# Side-chain substitutions in a minibinder for a PqqD family protein

The target was a PqqD family protein from Janibacter: MTHWRIAPGVAWVGDAHRVALVDTRRGAQAVPMHVQAPFAALWTALGDGPVAQADLEVAAAGVVDEGEVVAFVASFVESLGGLGVVEEVTP

The starting design was a helical minibinder of 80 residues: SKSDEEIKKLILAAIKDLEKAIEKEKEKAKKKSGKYSDKYYGLLAHKDALELFLESVSKNPKMKKPILEYIEAAYLYINN

Backbone model:
């Protein structure tokens, strides 16, 4: 089961409506970005540490239609994983 | 562990230091061409995020540690 986490060194604030985050690993180049709803809801679900992909799908079911849940989670992890702020947990 | 009030004080101090840095960037722009630098806009972004954080700190105690990390990131940005 794939698990996801907010990458170490990413500082963030917010809630399911809006998140501000900054990747402090970028040093002087670190600039905050905002994550809006509905992605903000999945971000806050990760806020407590590693989360199984199935649990992200449970969180997504509260914000998108059931038939869209799998694609929505995939889009979330692809987008924020591509920026390096969300990462797959390796055992 | 810091109290909500201690964290709010640190946020307000960081905002004040960001305002000073923003004023310095405004003065640099006035001396050149009136065009604001990338650093000016980055400082504004950090200030906006800290203002949101100030509103949120008492709503979720789990945010205390991320708040402190973010304050440190803001100071790194101010200092280059």
């Amino acid at each position: 089961m794939t698990h996801w986490r907010i990458a170490p060194g990413v500082a963030w604030v917010g809630d399911a409506h809006r998140v501000a985050l900054v990747d402090t690993r970028r040093g002087a180049q670190a600039v905050p970005m905002h994550v809006q709803a509905p992605f903000a809801a999945l971000w806050t679900a990760l806020g407590d540490g590693p989360v199984a992909q199935a649990d992200l799908e449970v969180a997504a079911a509260g914000v998108v239609d059931e038939g869209e849940v799998v694609a929505f989670v995939a889009s979330f992890v692809e987008s924020l994983g591509g920026l390096g702020v969300v990462e797959e947990v390796t055992p | 562990s810091k109290s909500d009030e201690e964290i709010k004080k640190l946020i307000l101090a960081a905002i004040k230091d960001l305002e000073k840095a923003i004023e310095k960037e405004k003065e640099k722009a006035k001396k050149k061409s009136g065009k604001y630098s990338d650093k000016y806009y980055g400082l504004l972004a950090h200030k906006d995020a800290l203002e949101l954080f100030l509103e949120s700190v008492s709503k979720n105690p789990k945010m205390k540690k991320p708040i402190l990390e973010y304050i440190e990131a803001a100071y790194l940005y101010i200092n280059n």

The site combined strands and loops of the target. The strands supplied a largely nonpolar patch, including Ala11, Trp12, Val13, Gly14, Val19, Ala20 and Val22, together with the polar residues Asp15, Arg18 and His34. The loops contributed the stretch from Gly27 to Pro32 and the acidic Asp48.

All structures and effects on binding described here were inferred by computation, and none was observed experimentally. Each design was compared with the working design, meaning the best one up to that point. Initially this was the starting sequence, which could not be placed reliably on the target.

## 1. Tyr70Lys

The Tyr70Lys design ranked lower than the starting sequence. The substitution replaced an aromatic ring in the binder's third helix with a flexible, positively charged chain. Neither version had a dependable position on the target, so the decline could not be traced to any particular contact.

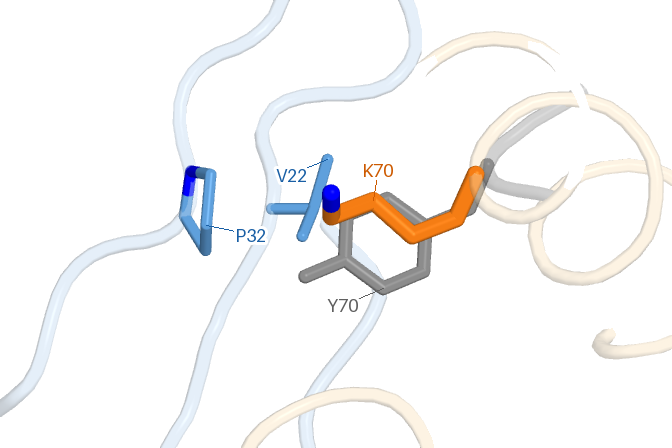
Tyr70Lys with target Val22 and Pro32, the old binder laid onto the new pose; close-ups show the old side chain in gray, the new one in orange and target residues in blue. These views use one predicted model apiece and draw its polar contacts as dashes; only those that persist from model to model count as bonds in the text.

## 2. Ala73Glu

Ala73Glu, also in the third helix, was expected to hurt binding. Glutamate needs more room than alanine and is costly to remove from water. Either property might have mattered, but the binding geometry was uncertain both before and after the substitution, and alanine was kept.

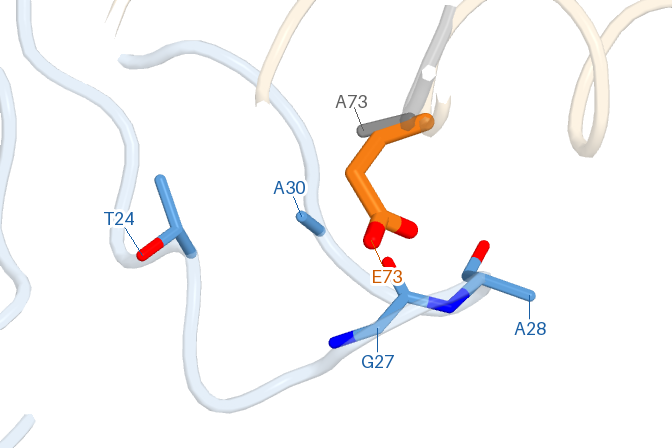
Ala73Glu with target Thr24, Gly27, Ala28 and Ala30, the old binder superimposed on the new pose.

## 3. His46Ser

The predicted effect of His46Ser was negative. Serine can still form hydrogen bonds at this position in the second helix, but it lacks the reach and flat surface of the histidine ring. Their loss was a possible cause, although neither complex was defined well enough to show it.

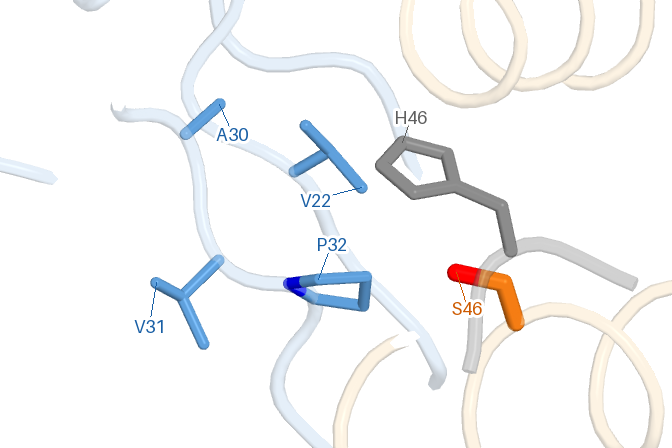
His46Ser with target Val22, Ala30, Val31 and Pro32.

## 4. Glu69Leu

With Glu69Leu, the ranking stayed about the same. An acidic side chain in the third helix became a hydrophobic one, yet the binder's placement remained unresolved. Extra nonpolar surface at this position was apparently not enough to establish an interface.

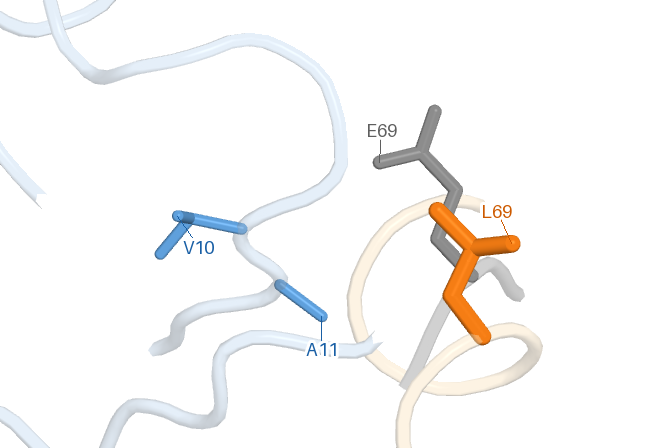
Glu69Leu shown with target Val10 and Ala11.

## 5. Lys62His

Lys62His was expected to make little difference to binding. It exchanged a long, positively charged side chain in the third helix for a shorter, mostly neutral ring. Contacts could not be assigned with confidence to either residue, and the lysine stayed.

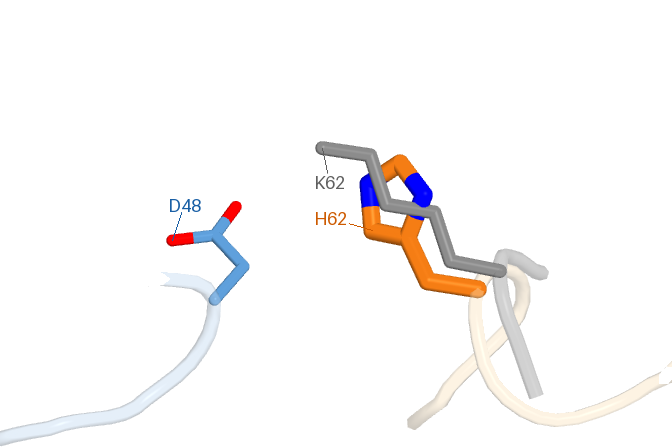
Lys62His with target Asp48, the old binder overlaid on the new pose.

## 6. Leu52Ile

The design carrying Leu52Ile ranked about level with the working design. This substitution in the second helix preserved size and hydrophobicity while moving the side-chain branch closer to the backbone. The neutral result was in keeping with so modest a change, though neither model was reliable enough to compare packing.

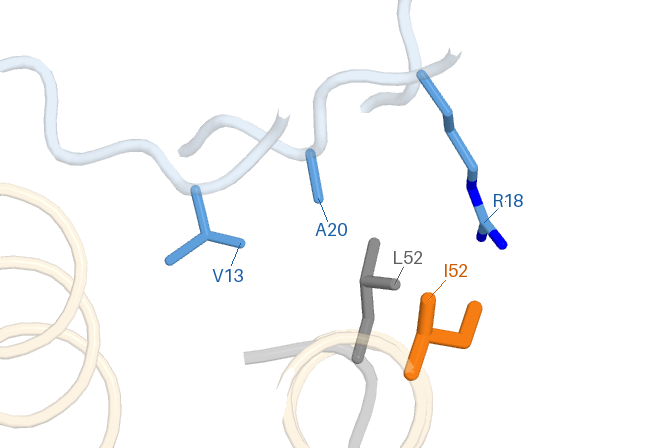
Leu52Ile with target Val13, Arg18 and Ala20.

## 7. Glu69Gln

Glu69Gln had an essentially neutral predicted effect. Glutamine removed the charge while keeping nearly the same shape, and the binding mode was still undetermined. Taken with the leucine variant, this suggested that the charge at binder position 69 was not what limited the starting design.

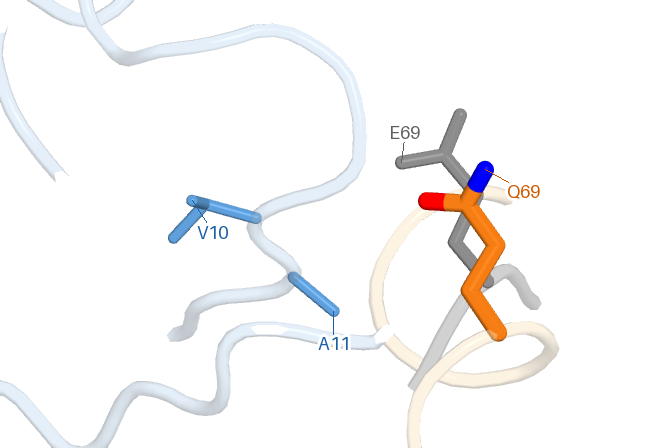
Glu69Gln shown with target Val10 and Ala11.

## 8. Ala73Lys

Ala73Lys ranked lower than the working design. Again there was no trustworthy arrangement from which to read contacts. Since side chains of opposite charge had both fared worse than alanine at binder position 73, bulk or charge in general seemed a likelier problem than the sign of the charge.

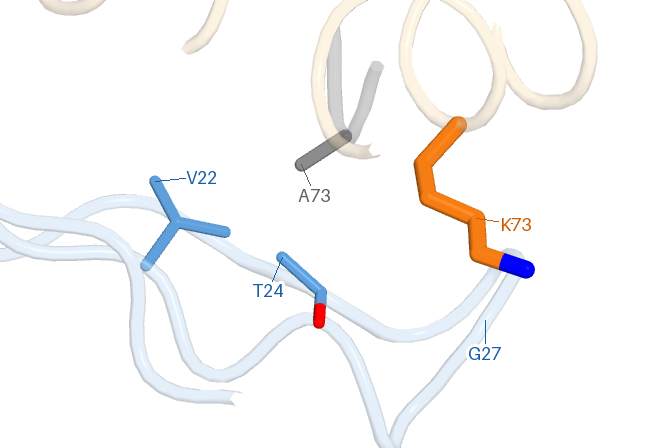
Ala73Lys with target Val22, Thr24 and Gly27.

## 9. Pro66Ala

Pro66Ala was expected neither to help nor to hurt appreciably. Alanine restores the backbone amide hydrogen that proline lacks and is usually more comfortable in a helix. That general advantage brought no evident benefit in the binder's third helix, and the orientation on the target stayed uncertain.

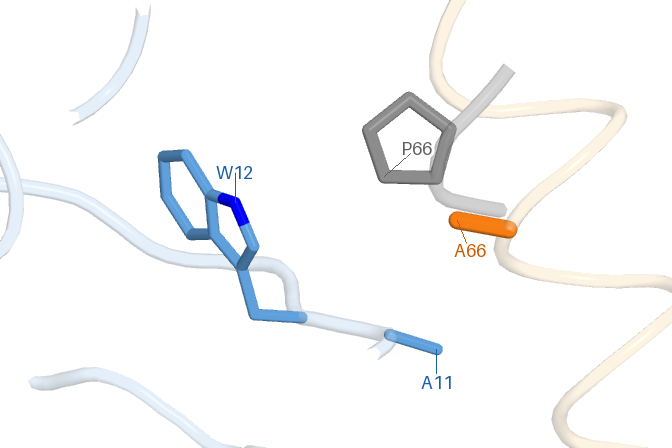
Pro66Ala with target Ala11 and Trp12.

## 10. Lys62Tyr

For Lys62Tyr, the predicted effect was negative. Loss of positive charge alone was an unlikely explanation, because histidine had been tolerated at the same binder position. The larger tyrosine ring may have been harder to accommodate, but the models offered no dependable contacts to support that inference.

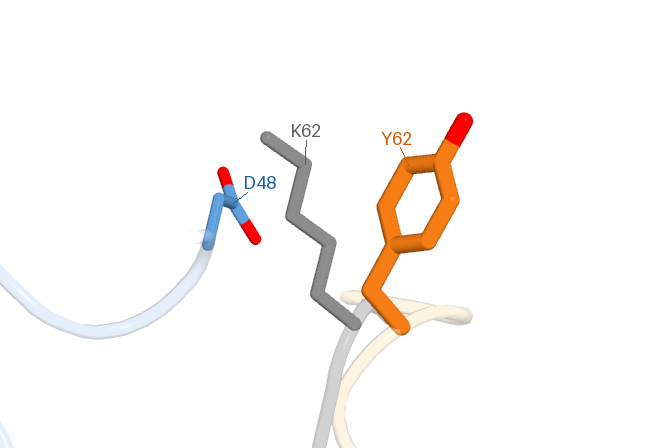
Lys62Tyr shown with target Asp48.

## 11. Ala49Gly

Ala49Gly left the ranking roughly unchanged. With this methyl group removed from the second helix, the binder could be placed on the target, and Gly49 just grazed target Val13, Ala20 and His34. Glycine permits a close approach but tends to destabilize helices, and the two effects may have offset each other. The starting sequence remained the working design.

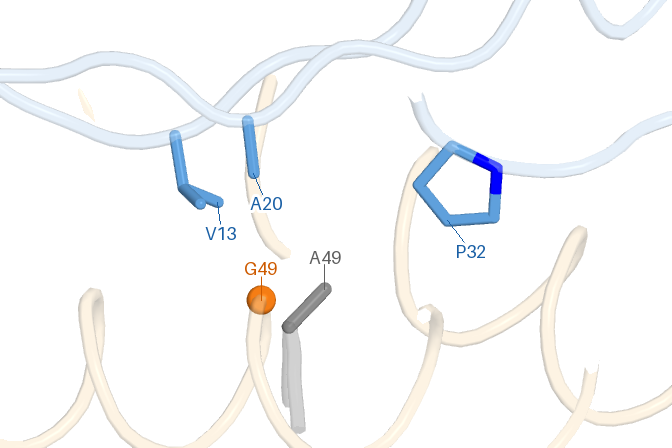
Ala49Gly with target Val13, Ala20 and Pro32.

## 12. Tyr70Met

The Tyr70Met design ranked far higher and became the working design. Whereas the tyrosine version had lacked a well-defined binding mode, Met70 of the third helix nestled against Val13, Ala20, Leu21 and Val22 of the target.

Methionine is nonpolar and flexible, so it can adapt to an aliphatic surface that a rigid ring with a hydroxyl group may fit poorly. Lysine is flexible too, but it had ranked lower here. Together the variants suggested that this position needed a side chain that was both pliable and uncharged.

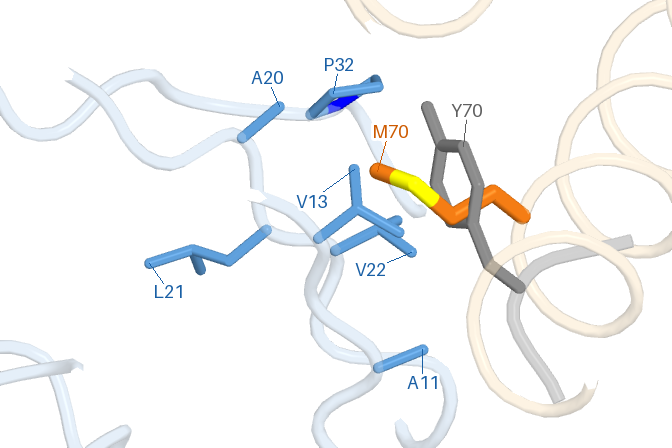
Tyr70Met with target Ala11, Val13, Ala20, Leu21, Val22 and Pro32.

## 13. Tyr77Leu

Tyr77Leu was expected to hurt binding severely. In the third helix, Tyr77 had rested against Gln29 and Val31 of the target loop, while leucine only brushed Ala28. New contacts from binder Ala45 to target Pro32 and from binder Leu76 to target Gly27 did not compensate. The loop appeared to need the reach or broad face of an aromatic ring, and tyrosine was retained.

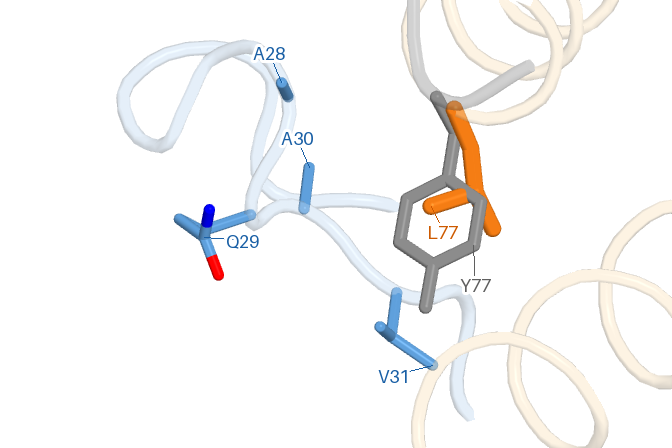
Tyr77Leu with target Ala28, Gln29, Ala30 and Val31.

## 14. Ser56Met

The predicted effect of Ser56Met was positive, and it joined Tyr70Met in the working design. Ser56, in the second helix, had made no persistent contact with the target, but methionine reached target Val13 and Gly14. Glycine leaves a strand's backbone accessible, which plausibly suited a long nonpolar chain lying across it.

Elsewhere, binder Glu55 formed a salt bridge with target Arg18, binder Pro66 met target Val13, and binder Met70 gained contact with target Trp12. The benefit may therefore have been spread across both helices.

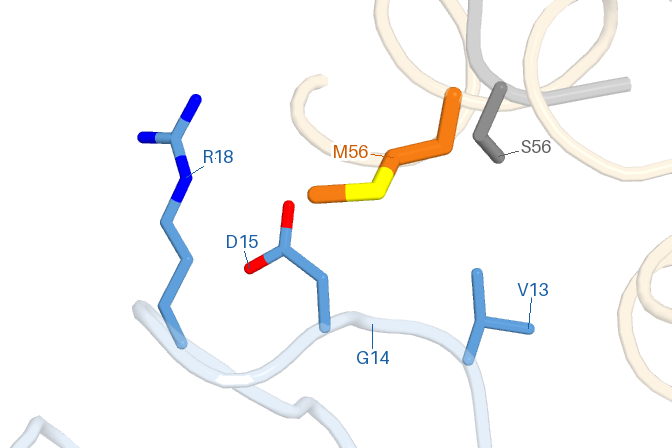
Ser56Met with target Val13, Gly14, Asp15 and Arg18.

## 15. Ile67Leu

Ile67Leu ranked about the same as the working design and was not adopted. Either isomer at this position in the third helix lay against target Val13. Binder Phe53 gained contacts with target Gly14, Arg18 and Val19, but the Glu55 salt bridge disappeared, as did the contacts of binder Met56 with target Val13 and binder Met70 with target Ala11. The gains and losses appeared to balance.

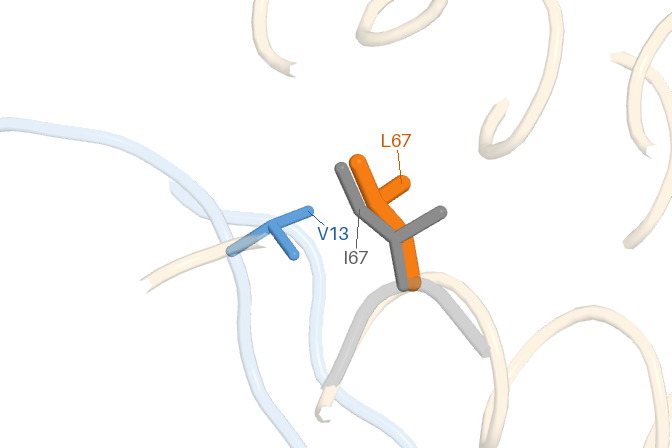
Ile67Leu shown with target Val13.

## 16. Tyr77Phe

Little change in binding was predicted for Tyr77Phe. Phenylalanine preserved the contact with target Val31 and gave up the one with Gln29. Set beside the large penalty for leucine, this implied that the aromatic ring was the useful feature of binder residue 77 and that its hydroxyl was dispensable. The working design kept tyrosine.

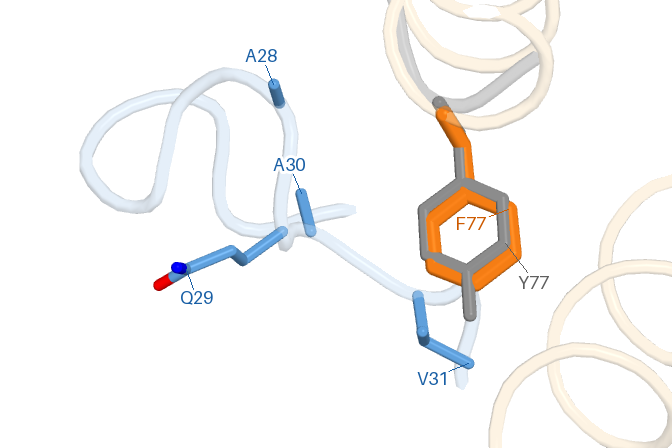
Tyr77Phe with target Ala28, Gln29, Ala30 and Val31.

## 17. Phe53Ala

Phe53Ala was expected to help and was carried into the working design. Phe53, in the second helix, had contacted target Val13 and Ala20, and alanine retained only Val13. The neighbouring binder residue Leu52, however, now settled against target Val13, Val19 and Ala20.

Removing the ring may have let the helix sit more favorably on the strands, with leucine taking over the packing. The design improved even though binder Met56 and Pro66 lost contact with target Val13, and binder Met70 with target Ala11.

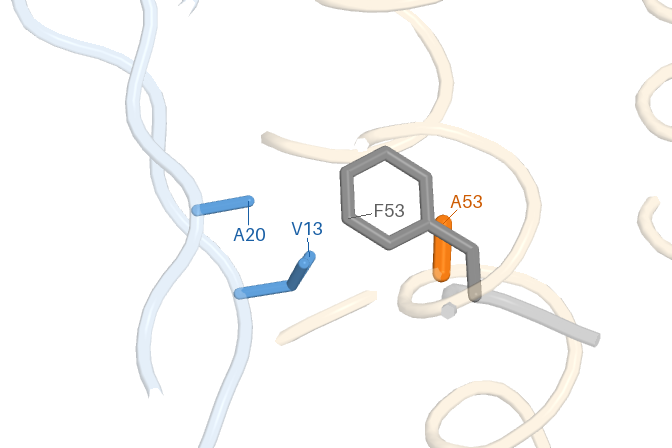
Phe53Ala with target Val13 and Ala20.

## 18. Ala45Tyr

The Ala45Tyr design ranked about level with the working design. Ala45, in the second helix, had made only glancing contact with target Val31 and Pro32, whereas tyrosine leaned directly against Val31. The contacts did not explain why the added packing brought no advantage, and alanine was kept.

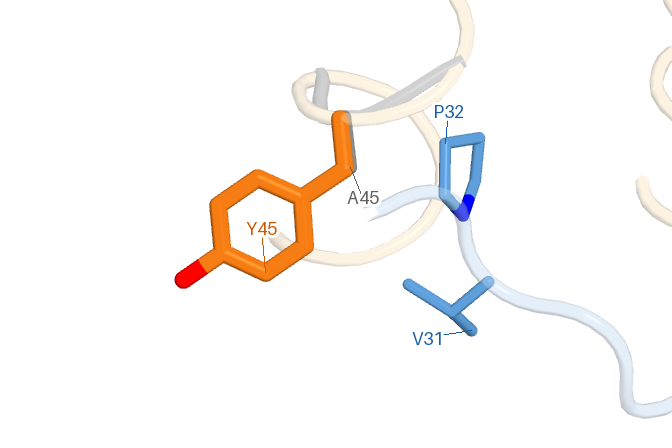
Ala45Tyr with target Val31 and Pro32.

## The final design and what the target favored

The best design overall was Phe53Ala+Ser56Met+Tyr70Met, with the sequence: SKSDEEIKKLILAAIKDLEKAIEKEKEKAKKKSGKYSDKYYGLLAHKDALELALEMVSKNPKMKKPILEMIEAAYLYINN

It ranked far higher than the starting design, and its interface was predicted with confidence.

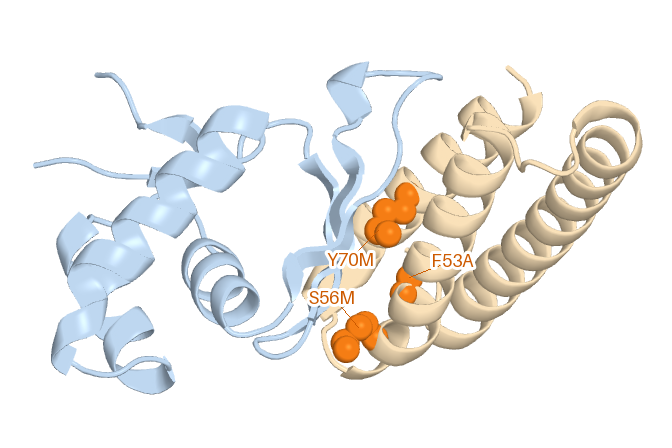
The whole final complex, with the target in pale blue, the binder in pale orange and the side chains that differ from the start as orange spheres.

The predictions favored a nonpolar binder face centred on target Val13, which was contacted by binder Leu52, Ala53, Met63, Ile67 and Met70. The largest gain came from a flexible hydrophobic side chain at position 70, where methionine also met target Trp12 and Val22. A long nonpolar residue was preferred at position 56, over target Gly14, and a small one at position 53, beside Leu52.

Along the target loop, the predictions favored an aromatic ring at binder position 77, against Val31. They also preferred histidine to serine at position 46; in the final model, His46 formed a hydrogen bond to the backbone of target Ala30 and, with binder Ala49, lay against target Pro32. Binder Leu76 and Asn80 covered target Ala28. Salt bridges joined binder Glu55 to target Arg18 and binder Lys62 to target Asp48, although neither was shown to be essential.

The choices to avoid, according to the predictions, were tyrosine or lysine at binder position 70, leucine at 77 and a bulky phenylalanine at 53. Charged residues at 73, serine at 46 and tyrosine at 62 were also disfavored, though these were tested only in a binder whose placement on the target was uncertain.